An arginine on a helix of the target, a c-type cytochrome from Reinekea sp., sits beside a tryptophan and between two histidines at the heart of the binding site. The binder is a nanobody (VHH) of 122 residues, numbered sequentially along its chain rather than by an antibody scheme. Every structure and outcome here is computed, and no binding has been measured.

Target sequence: MKFLKFCSVLLTLSWLSLANGAMADNNGEVLYNQYCSVCHGVIGQGDDRWPGLNDTGDMTAPPHNEKGHTWRHSSDDLVKMTLMGYRDPYNATEILTMPAYEGLLTEHQVLSIIEHIKSWWTPDQIENQRKLNQ

Starting nanobody: QVQLQESGGGLVQAGGSLRLSCAVSGSVLRFNDMDWYRQAPGKQRELVASLNSKTGTLYADSVKGRFTITRDNAKNTVYLQMNSLKPEDTAVYYCHAFNSRIFGAEEDEEYWGQGTQVTVSS

This is the structural model for those sequences.
């Protein structure tokens, strides 16, 4: 009788651990805030000078939300652009203005980031990207 | 290198119409995306209309049914027909072109025009 009550308390503590573990594996919001938000903003608003240049003459980070043009790319193209990086076309140097994330993020992690970004798009913008993914 | 020149802005009464033009140096066909944005004083620039070579046209909800984006390939010109204009449409209107190296361009290409003022009086 006393042993069974002690075992029941231990069983109730184990379910909390499983719930926490399941939430952490591919959180696109967490990955976005870790790798992207410093330049593109916490809500995807980009640099408030966009589409202007920064003080060194480099292109400012565009919005990822509905005001930008991220939704005009297929998911496969966004993965490639994120892994390969991006050079500002107004910049005469060959230096990337958006870093390459190959080796830091997997394709699956980038897809999770894109799902978080898509939460900011309008229904028409989501439909536009769906057509590009065909 | 590529230049976008907007024209056709001006002052118009509410309920009136304007047609904006964007002349593209070289071929308009090299770009997958041709767009019109607008920026009102104190507001962030916003998409008004988009023409994508694969997916067709897209409009901001505030202009649907009133504005039409078109392209004349022979003239290398993009148009924005604006009907039933409202004071809320008052802004600088910008032409925008985009093409990514992933869409077959050698490098990423993005260009903005200098803008044309549209003022709608009540």
């Amino acid at each position: 009788m006393k042993f069974l009550k002690f075992c029941s308390v231990l069983l109730t503590l184990s379910w909390l651990s499983l719930a926490n573990g399941a939430m952490a594996d591919n959180n696109g919001e967490v990955l976005y805030n870790q790798y992207c938000s410093v330049c593109h903003g916490v809500i995807g608003q980009g640099d408030d000078r966009w589409p202007g240049l920064n003080d060194t003459g480099d292109m400012t980070a565009p919005p990822h939300n509905e005001k930008g043009h991220t939704w005009r790319h297929s998911s496969d193209d966004l993965v490639k652009m994120t892994l390969m990086g991006y050079r500002d076309p107004y910049n005469a140097t060959e230096i990337l203005t958006m870093p390459a994330y190959e080796g830091l993020l997997t394709e699956h992690q980038v897809l999770s980031i894109i799902e978080h970004i898509k939460s900011w798009w309008t229904p028409d913008q989501i439909e536009n990207q769906r057509k590009l993914n065909q | 290198q590529v230049q976008l020149q907007e024209s056709g802005g001006g002052l118009v009464q509410a309920g009136g119409s304007l047609r904006l033009s964007c002349a593209v140096s070289g071929s308009v066909l090299r770009f997958n995306d041709m767009d019109w944005y607008r920026q009102a004083p104190g507001k962030q620039r916003e998409l008004v209309a988009s023409l994508n070579s694969k997916t067709g046209t897209l409009y901001a909800d505030s202009v649907k049914g009133r504005f039409t984006i078109t392209r004349d390939n022979a003239k290398n010109t993009v148009y924005l027909q604006m009907n039933s204009l409202k004071p809320e449409d008052t802004a600088v209107y910008y032409c925008h072109a985009f093409n990514s190296r992933i869409f077959g361009a050698e490098e990423d290409e993005e260009y903005w025009g200098q803008g044309t003022q549209v003022t709608v009086s009540s």

In the starting model, the nanobody's CDR1 meets target Arg72, with Asp33 lying against it and Asp35 forming a salt bridge. Framework Leu47 and CDR2 Leu58 cover target Trp71, while Thr55 reaches the helix carrying target Asn128, Lys131 and Leu132. CDR3 extends from target His69 and His73 to the loop around Tyr86 and Tyr90. Each round changes the running best, initially this design, and is compared with it.

## Round 1

Serine in place of Phe98, glutamate in place of Arg101 and lysine in place of Glu110, all in CDR3, leave predicted stability about the same. Ser98 loses the ring's contact with target His73, and Glu101 only grazes target Asp77. Lys110 brushes target Tyr86 and Tyr90, giving up the glutamate's hydrogen bond to His69 and its backbone bond to Tyr90. A new hydrogen bond from binder Asp108 to target Tyr86 may partly compensate. The changes are not kept.

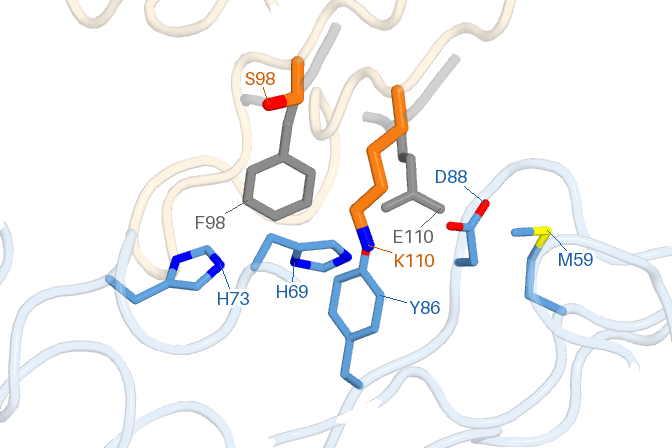
Lysine in place of Glu110 and serine in place of Phe98 near His69, His73 and Tyr86, with old side chains gray, new ones orange and target residues blue. In every panel, a dashed line is a polar contact in that particular model; the text counts only contacts that most of the models share.

## Round 2

With serine in place of Asp33 in CDR1 and valine in place of Thr55 in CDR2, the predicted effect is strongly negative. The variant cannot be placed reliably on the target. Valine matches threonine in size but lacks a hydroxyl, so it may forfeit the hydrogen bond to target Asn128, while serine offers Arg72 less surface and no charge. Either could be responsible, and both are dropped.

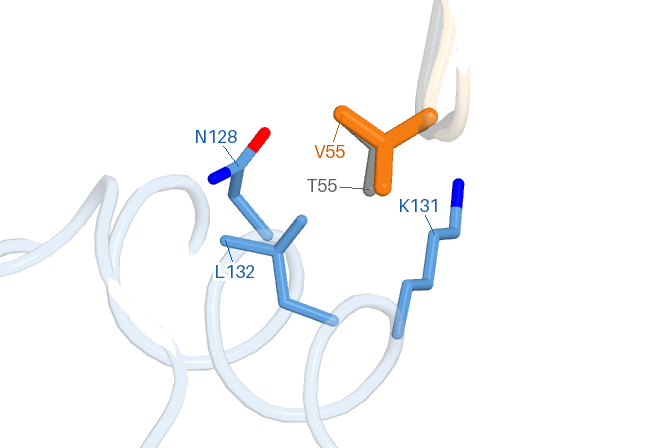
Valine in place of Thr55, with target Asn128, Lys131 and Leu132.

## Round 3

Glycine in place of Ala105 in CDR3 has a neutral predicted effect. Neither residue keeps a steady contact with the target, so removing the methyl group appears to matter little in this design. The running best is unchanged.

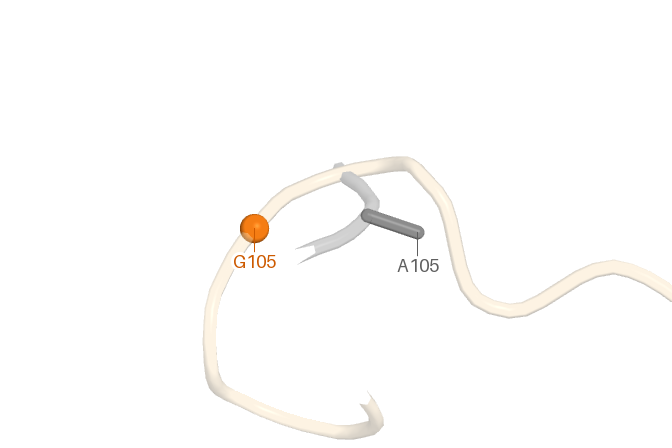
Glycine in place of Ala105, with no target residue close enough to be drawn.

## Round 4

Isoleucine in place of Ser50, tryptophan in place of Leu58 and tyrosine in place of Glu110 are together predicted to destabilize the complex. In CDR2, Ser50 lies at the edge of target Trp71 and Arg72, and Leu58 fits against Trp71, Asp124 and Gln125. Larger side chains could crowd this patch, and tyrosine could disturb the CDR3 bond to target His69. With no dependable model of the bound variant, the cause stays open. None is retained.

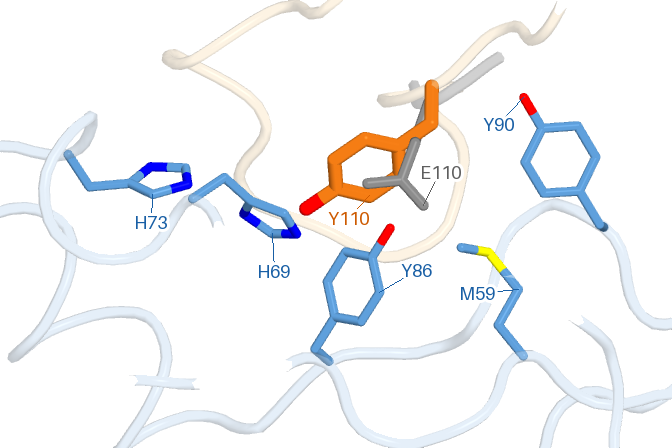
Tyrosine in place of Glu110, with target His69, His73, Tyr86 and Tyr90.

## Round 5

The predicted effect of glutamate in place of Asp33, isoleucine in place of Lys54 and aspartate in place of Thr55 is negative. The binding arrangement becomes uncertain. Lys54 has no steady partner to lose, whereas Asp33 and Thr55 both meet the target. A charged aspartate may suit the nonpolar surface of target Leu132 poorly, though nothing separates its effect from the others. The starting design stands.

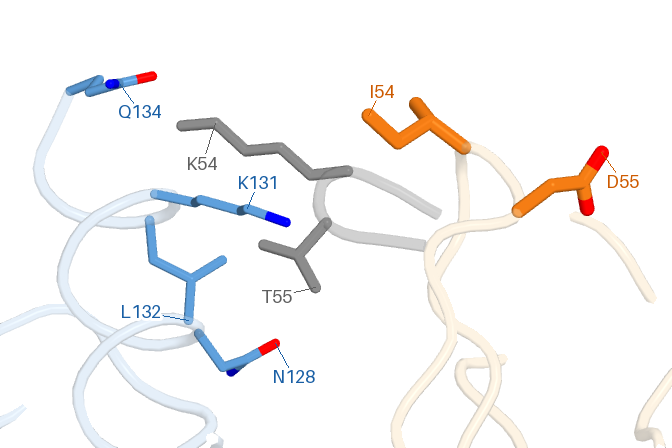
Isoleucine in place of Lys54 and aspartate in place of Thr55, laid onto the earlier pose near target Asn128, Lys131 and Leu132.

## Round 6

Threonine in place of Asn52, tyrosine in place of Leu58 and phenylalanine in place of Tyr59, all in CDR2, are predicted to destabilize the complex greatly. No convincing bound pose emerges. Of the original residues, only Leu58 is firmly engaged, as Asn52 has no lasting contact and Tyr59 just skims target Asp124. As in round 4, an aromatic ring at position 58 accompanies a loss, which suggests, without proving, that leucine fits better beside target Trp71. The set is discarded.

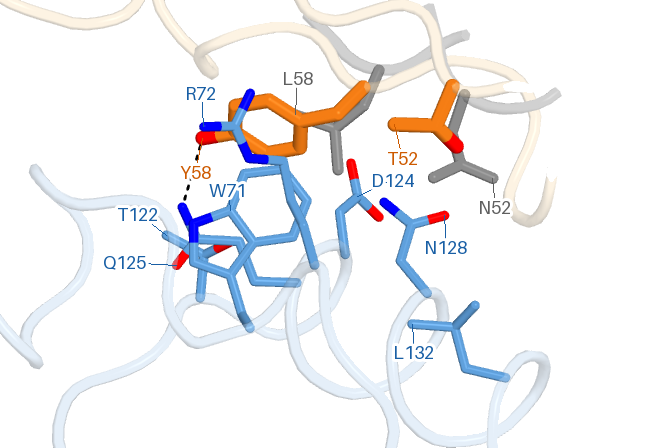
Tyrosine in place of Leu58 and threonine in place of Asn52, with target Trp71, Asp124, Gln125 and Asn128.

## Round 7

Combining threonine in place of Ser50, glutamine in place of Tyr59 and glycine in place of Arg101 has a negative predicted effect. The original residues touch the target lightly or not at all, and the variant has no trustworthy pose, so contacts do not explain the loss. None of the changes goes forward.

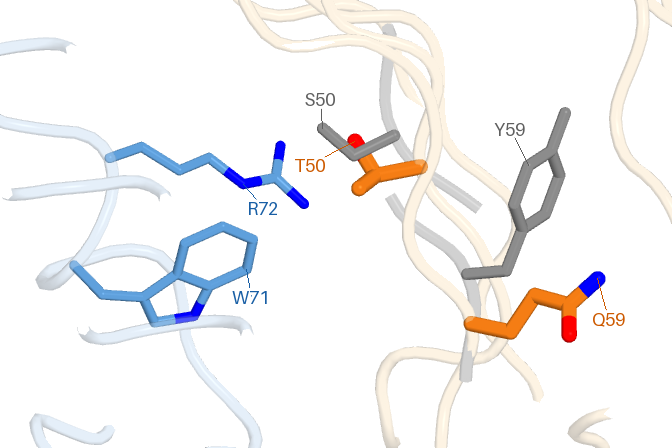
Threonine in place of Ser50 and glutamine in place of Tyr59, with target Trp71 and Arg72.

## Round 8

Leucine in place of Lys54 in CDR2 neither stabilizes nor destabilizes the predicted complex appreciably. Like the lysine, it finds no steady partner. In CDR3, Asp108 gains contact with target Tyr90 and Glu109 a hydrogen bond to His73, without evident benefit. Lysine stays.

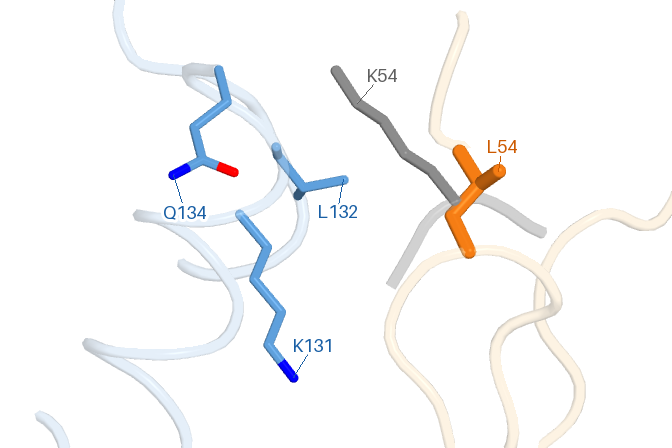
Leucine in place of Lys54, with target Lys131, Leu132 and Gln134.

## Round 9

Tyrosine in place of Asn52 in CDR2 is predicted to destabilize the complex. The asparagine holds no persistent target contact, yet this change alone leaves the pose unresolved. The large ring may lack room beside the target's Asn128 helix, or may reshape CDR2. Asparagine is retained.

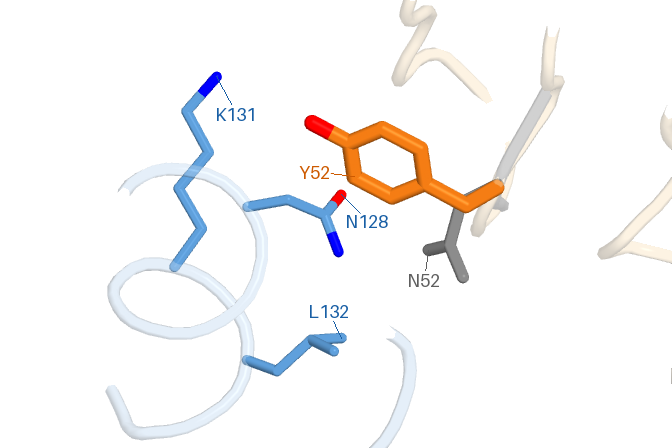
Tyrosine in place of Asn52, laid onto the earlier pose near target Asn128, Lys131 and Leu132.

## Round 10

For leucine in place of Glu106 and isoleucine in place of Glu109, both in CDR3, the predicted effect is positive. Neither glutamate has a steady partner. Leu106 now rests against target Lys80 and Met84, whose long side chains offer nonpolar surface, although binder Ile102 loses touch with Met81. Ile109 remains unengaged. The leucine's packing is a plausible source of the gain, but so is shedding negative charge. Both changes enter the running best.

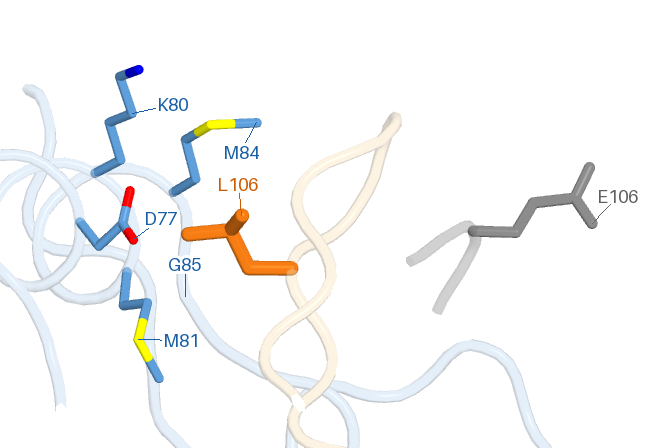
Leucine in place of Glu106, with the old binder laid onto the new pose near target Lys80, Met81 and Met84.

## Round 11

Predicted stability holds level with isoleucine in place of Phe98. In the running best, this CDR3 ring spans target His69, Arg72 and His73. Isoleucine reaches only His69, against which binder Glu110 now also lies. The ring therefore seems dispensable, in keeping with round 1, but the change brings no gain and is not adopted.

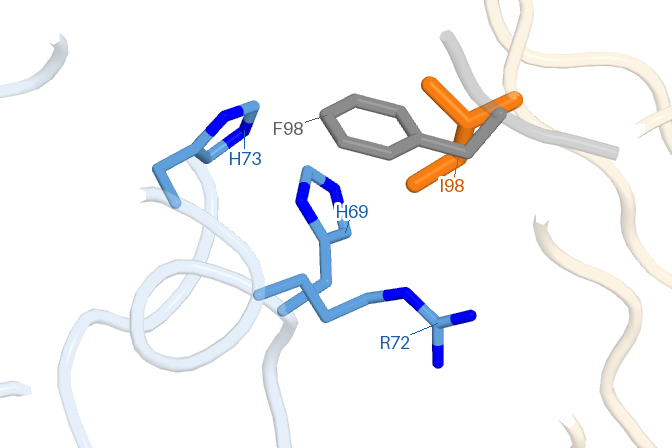
Isoleucine in place of Phe98, with target His69, Arg72 and His73.

## Round 12

Tyrosine in place of Asp33 in CDR1 is predicted to stabilize the complex. The aspartate simply lies against target Arg72. Tyrosine keeps that contact and adds hydrogen bonds to the Arg72 backbone and to Asn128, so its long ring and hydroxyl probably help by linking these parts of the site.

The pose shifts as well. Binder Ile102 regains target Met81, while Leu106 leaves Met84 and framework Arg45 leaves Pro51. Binder Asp61 again approaches the like-charged target Asp124. Tyr33 is carried forward.

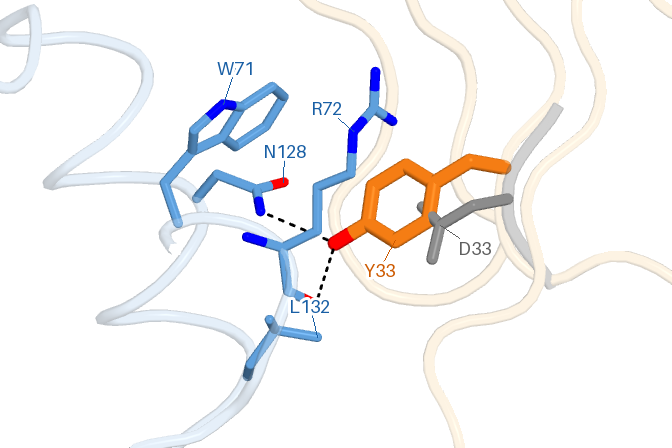
Tyrosine in place of Asp33, with target Trp71, Arg72, Asn128 and Leu132.

## Round 13

With glycine in place of each of Arg101, Ala105 and Glu107 in CDR3, the predicted effect is strongly positive. Gly101 gives up only a glancing contact with target Asp77. Previously, Ala105 had no steady partner and Glu107 lay against target Tyr86 and Pro89. Now Gly105 and Gly107 both hydrogen-bond, backbone to backbone, with target Arg87. Binder Leu106 gains contact with Pro89, Phe98 with His73 and Glu110 with His69.

Glycine's small size and conformational freedom probably let CDR3 lie closely along the target loop. Gly105 alone was neutral in an earlier design, and Gly101 belonged to an unfavorable set, so the benefit may depend on context and cannot be assigned to one change. All three join the running best.

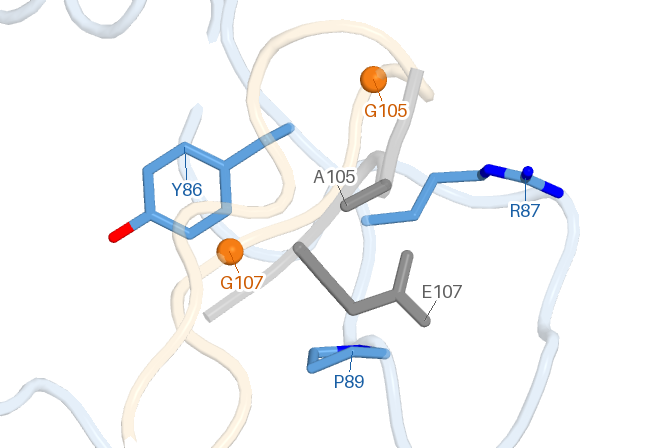
Glycine in place of Glu107 and Ala105, with target Tyr86, Arg87 and Pro89.

## Round 14

Arginine in place of Tyr33 and threonine in place of Glu110 are predicted to destabilize the complex severely. The variant has no well-defined pose. Arginine would replace the ring that links target Arg72 and Asn128 with a positive charge beside Arg72, and threonine may be too short to reach His69. The neutral result with Lys110 in round 1 points tentatively to position 33, though that was a different design. Both changes are rejected.

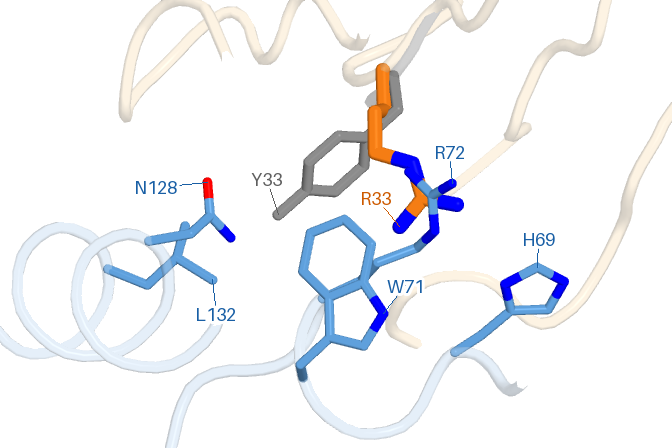
Arginine in place of Tyr33, laid onto the earlier pose near target Trp71, Arg72 and Asn128.

## Round 15

Proline in place of Gly107 in CDR3 has a strongly negative predicted effect. It lies against target Tyr86 and Pro89 but loses the backbone hydrogen bond to Arg87. Binder Phe98 also loses target His73, and Ile102 loses Asp77 and Met81. Proline has no amide hydrogen and restricts the backbone, which likely prevents the close fit that glycine allows. Gly107 stays.

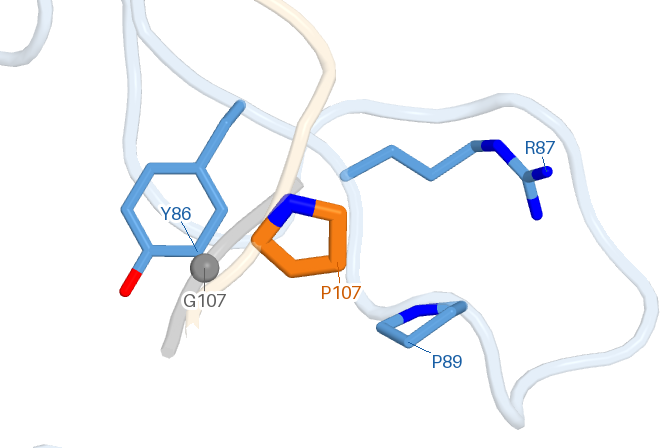
Proline in place of Gly107, with target Tyr86, Arg87 and Pro89.

## The overall best design

The design from round 13 is the overall best, with a confidently modelled interface and a large predicted improvement over the start. It carries Tyr33, Gly101, Gly105, Leu106, Gly107 and Ile109.

Final nanobody: QVQLQESGGGLVQAGGSLRLSCAVSGSVLRFNYMDWYRQAPGKQRELVASLNSKTGTLYADSVKGRFTITRDNAKNTVYLQMNSLKPEDTAVYYCHAFNSGIFGGLGDIEYWGQGTQVTVSS

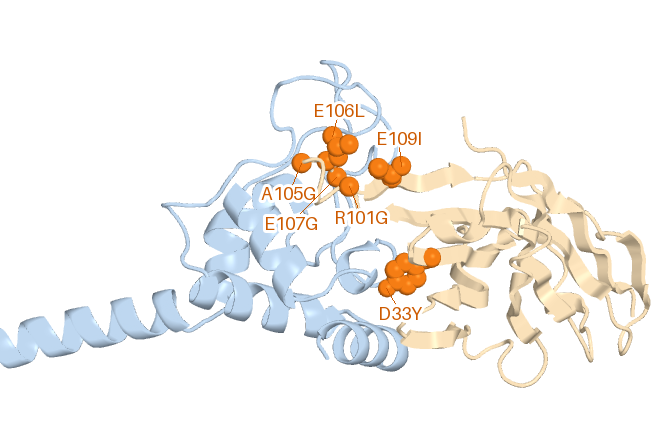
The whole final complex, with the target pale blue, the binder pale orange and side chains that differ from the start as orange spheres.

## What the target favors

Around target Arg72, the predictions favor a tyrosine at binder position 33 that also reaches Asn128. In the final model, binder Asp35 forms a salt bridge with Arg72 and Tyr37 adds a hydrogen bond, though neither was varied. Leu47 and Leu58 cover target Trp71, and Thr55 combines hydrogen bonding and packing on the Asn128 helix. Binder Lys64 pairs with target Asp124.

Along the target's Arg87 loop, the predictions favor a flexible CDR3 with an accessible backbone: glycines at 105 and 107, with nonpolar Leu106 and Ile109 against Pro89. Binder Ile102 covers target Asp77, Lys80 and Met81. Phe98 and Glu110 engage the His69 region, but appear more tolerant of replacement in earlier designs.

The clearest things to avoid are proline at 107 and tyrosine at 52, each predicted to be unfavorable on its own. Arginine at 33, aromatic rings at 58, valine or aspartate at 55 and larger residues at 50 also warrant caution, though their negative predictions come only from combined changes.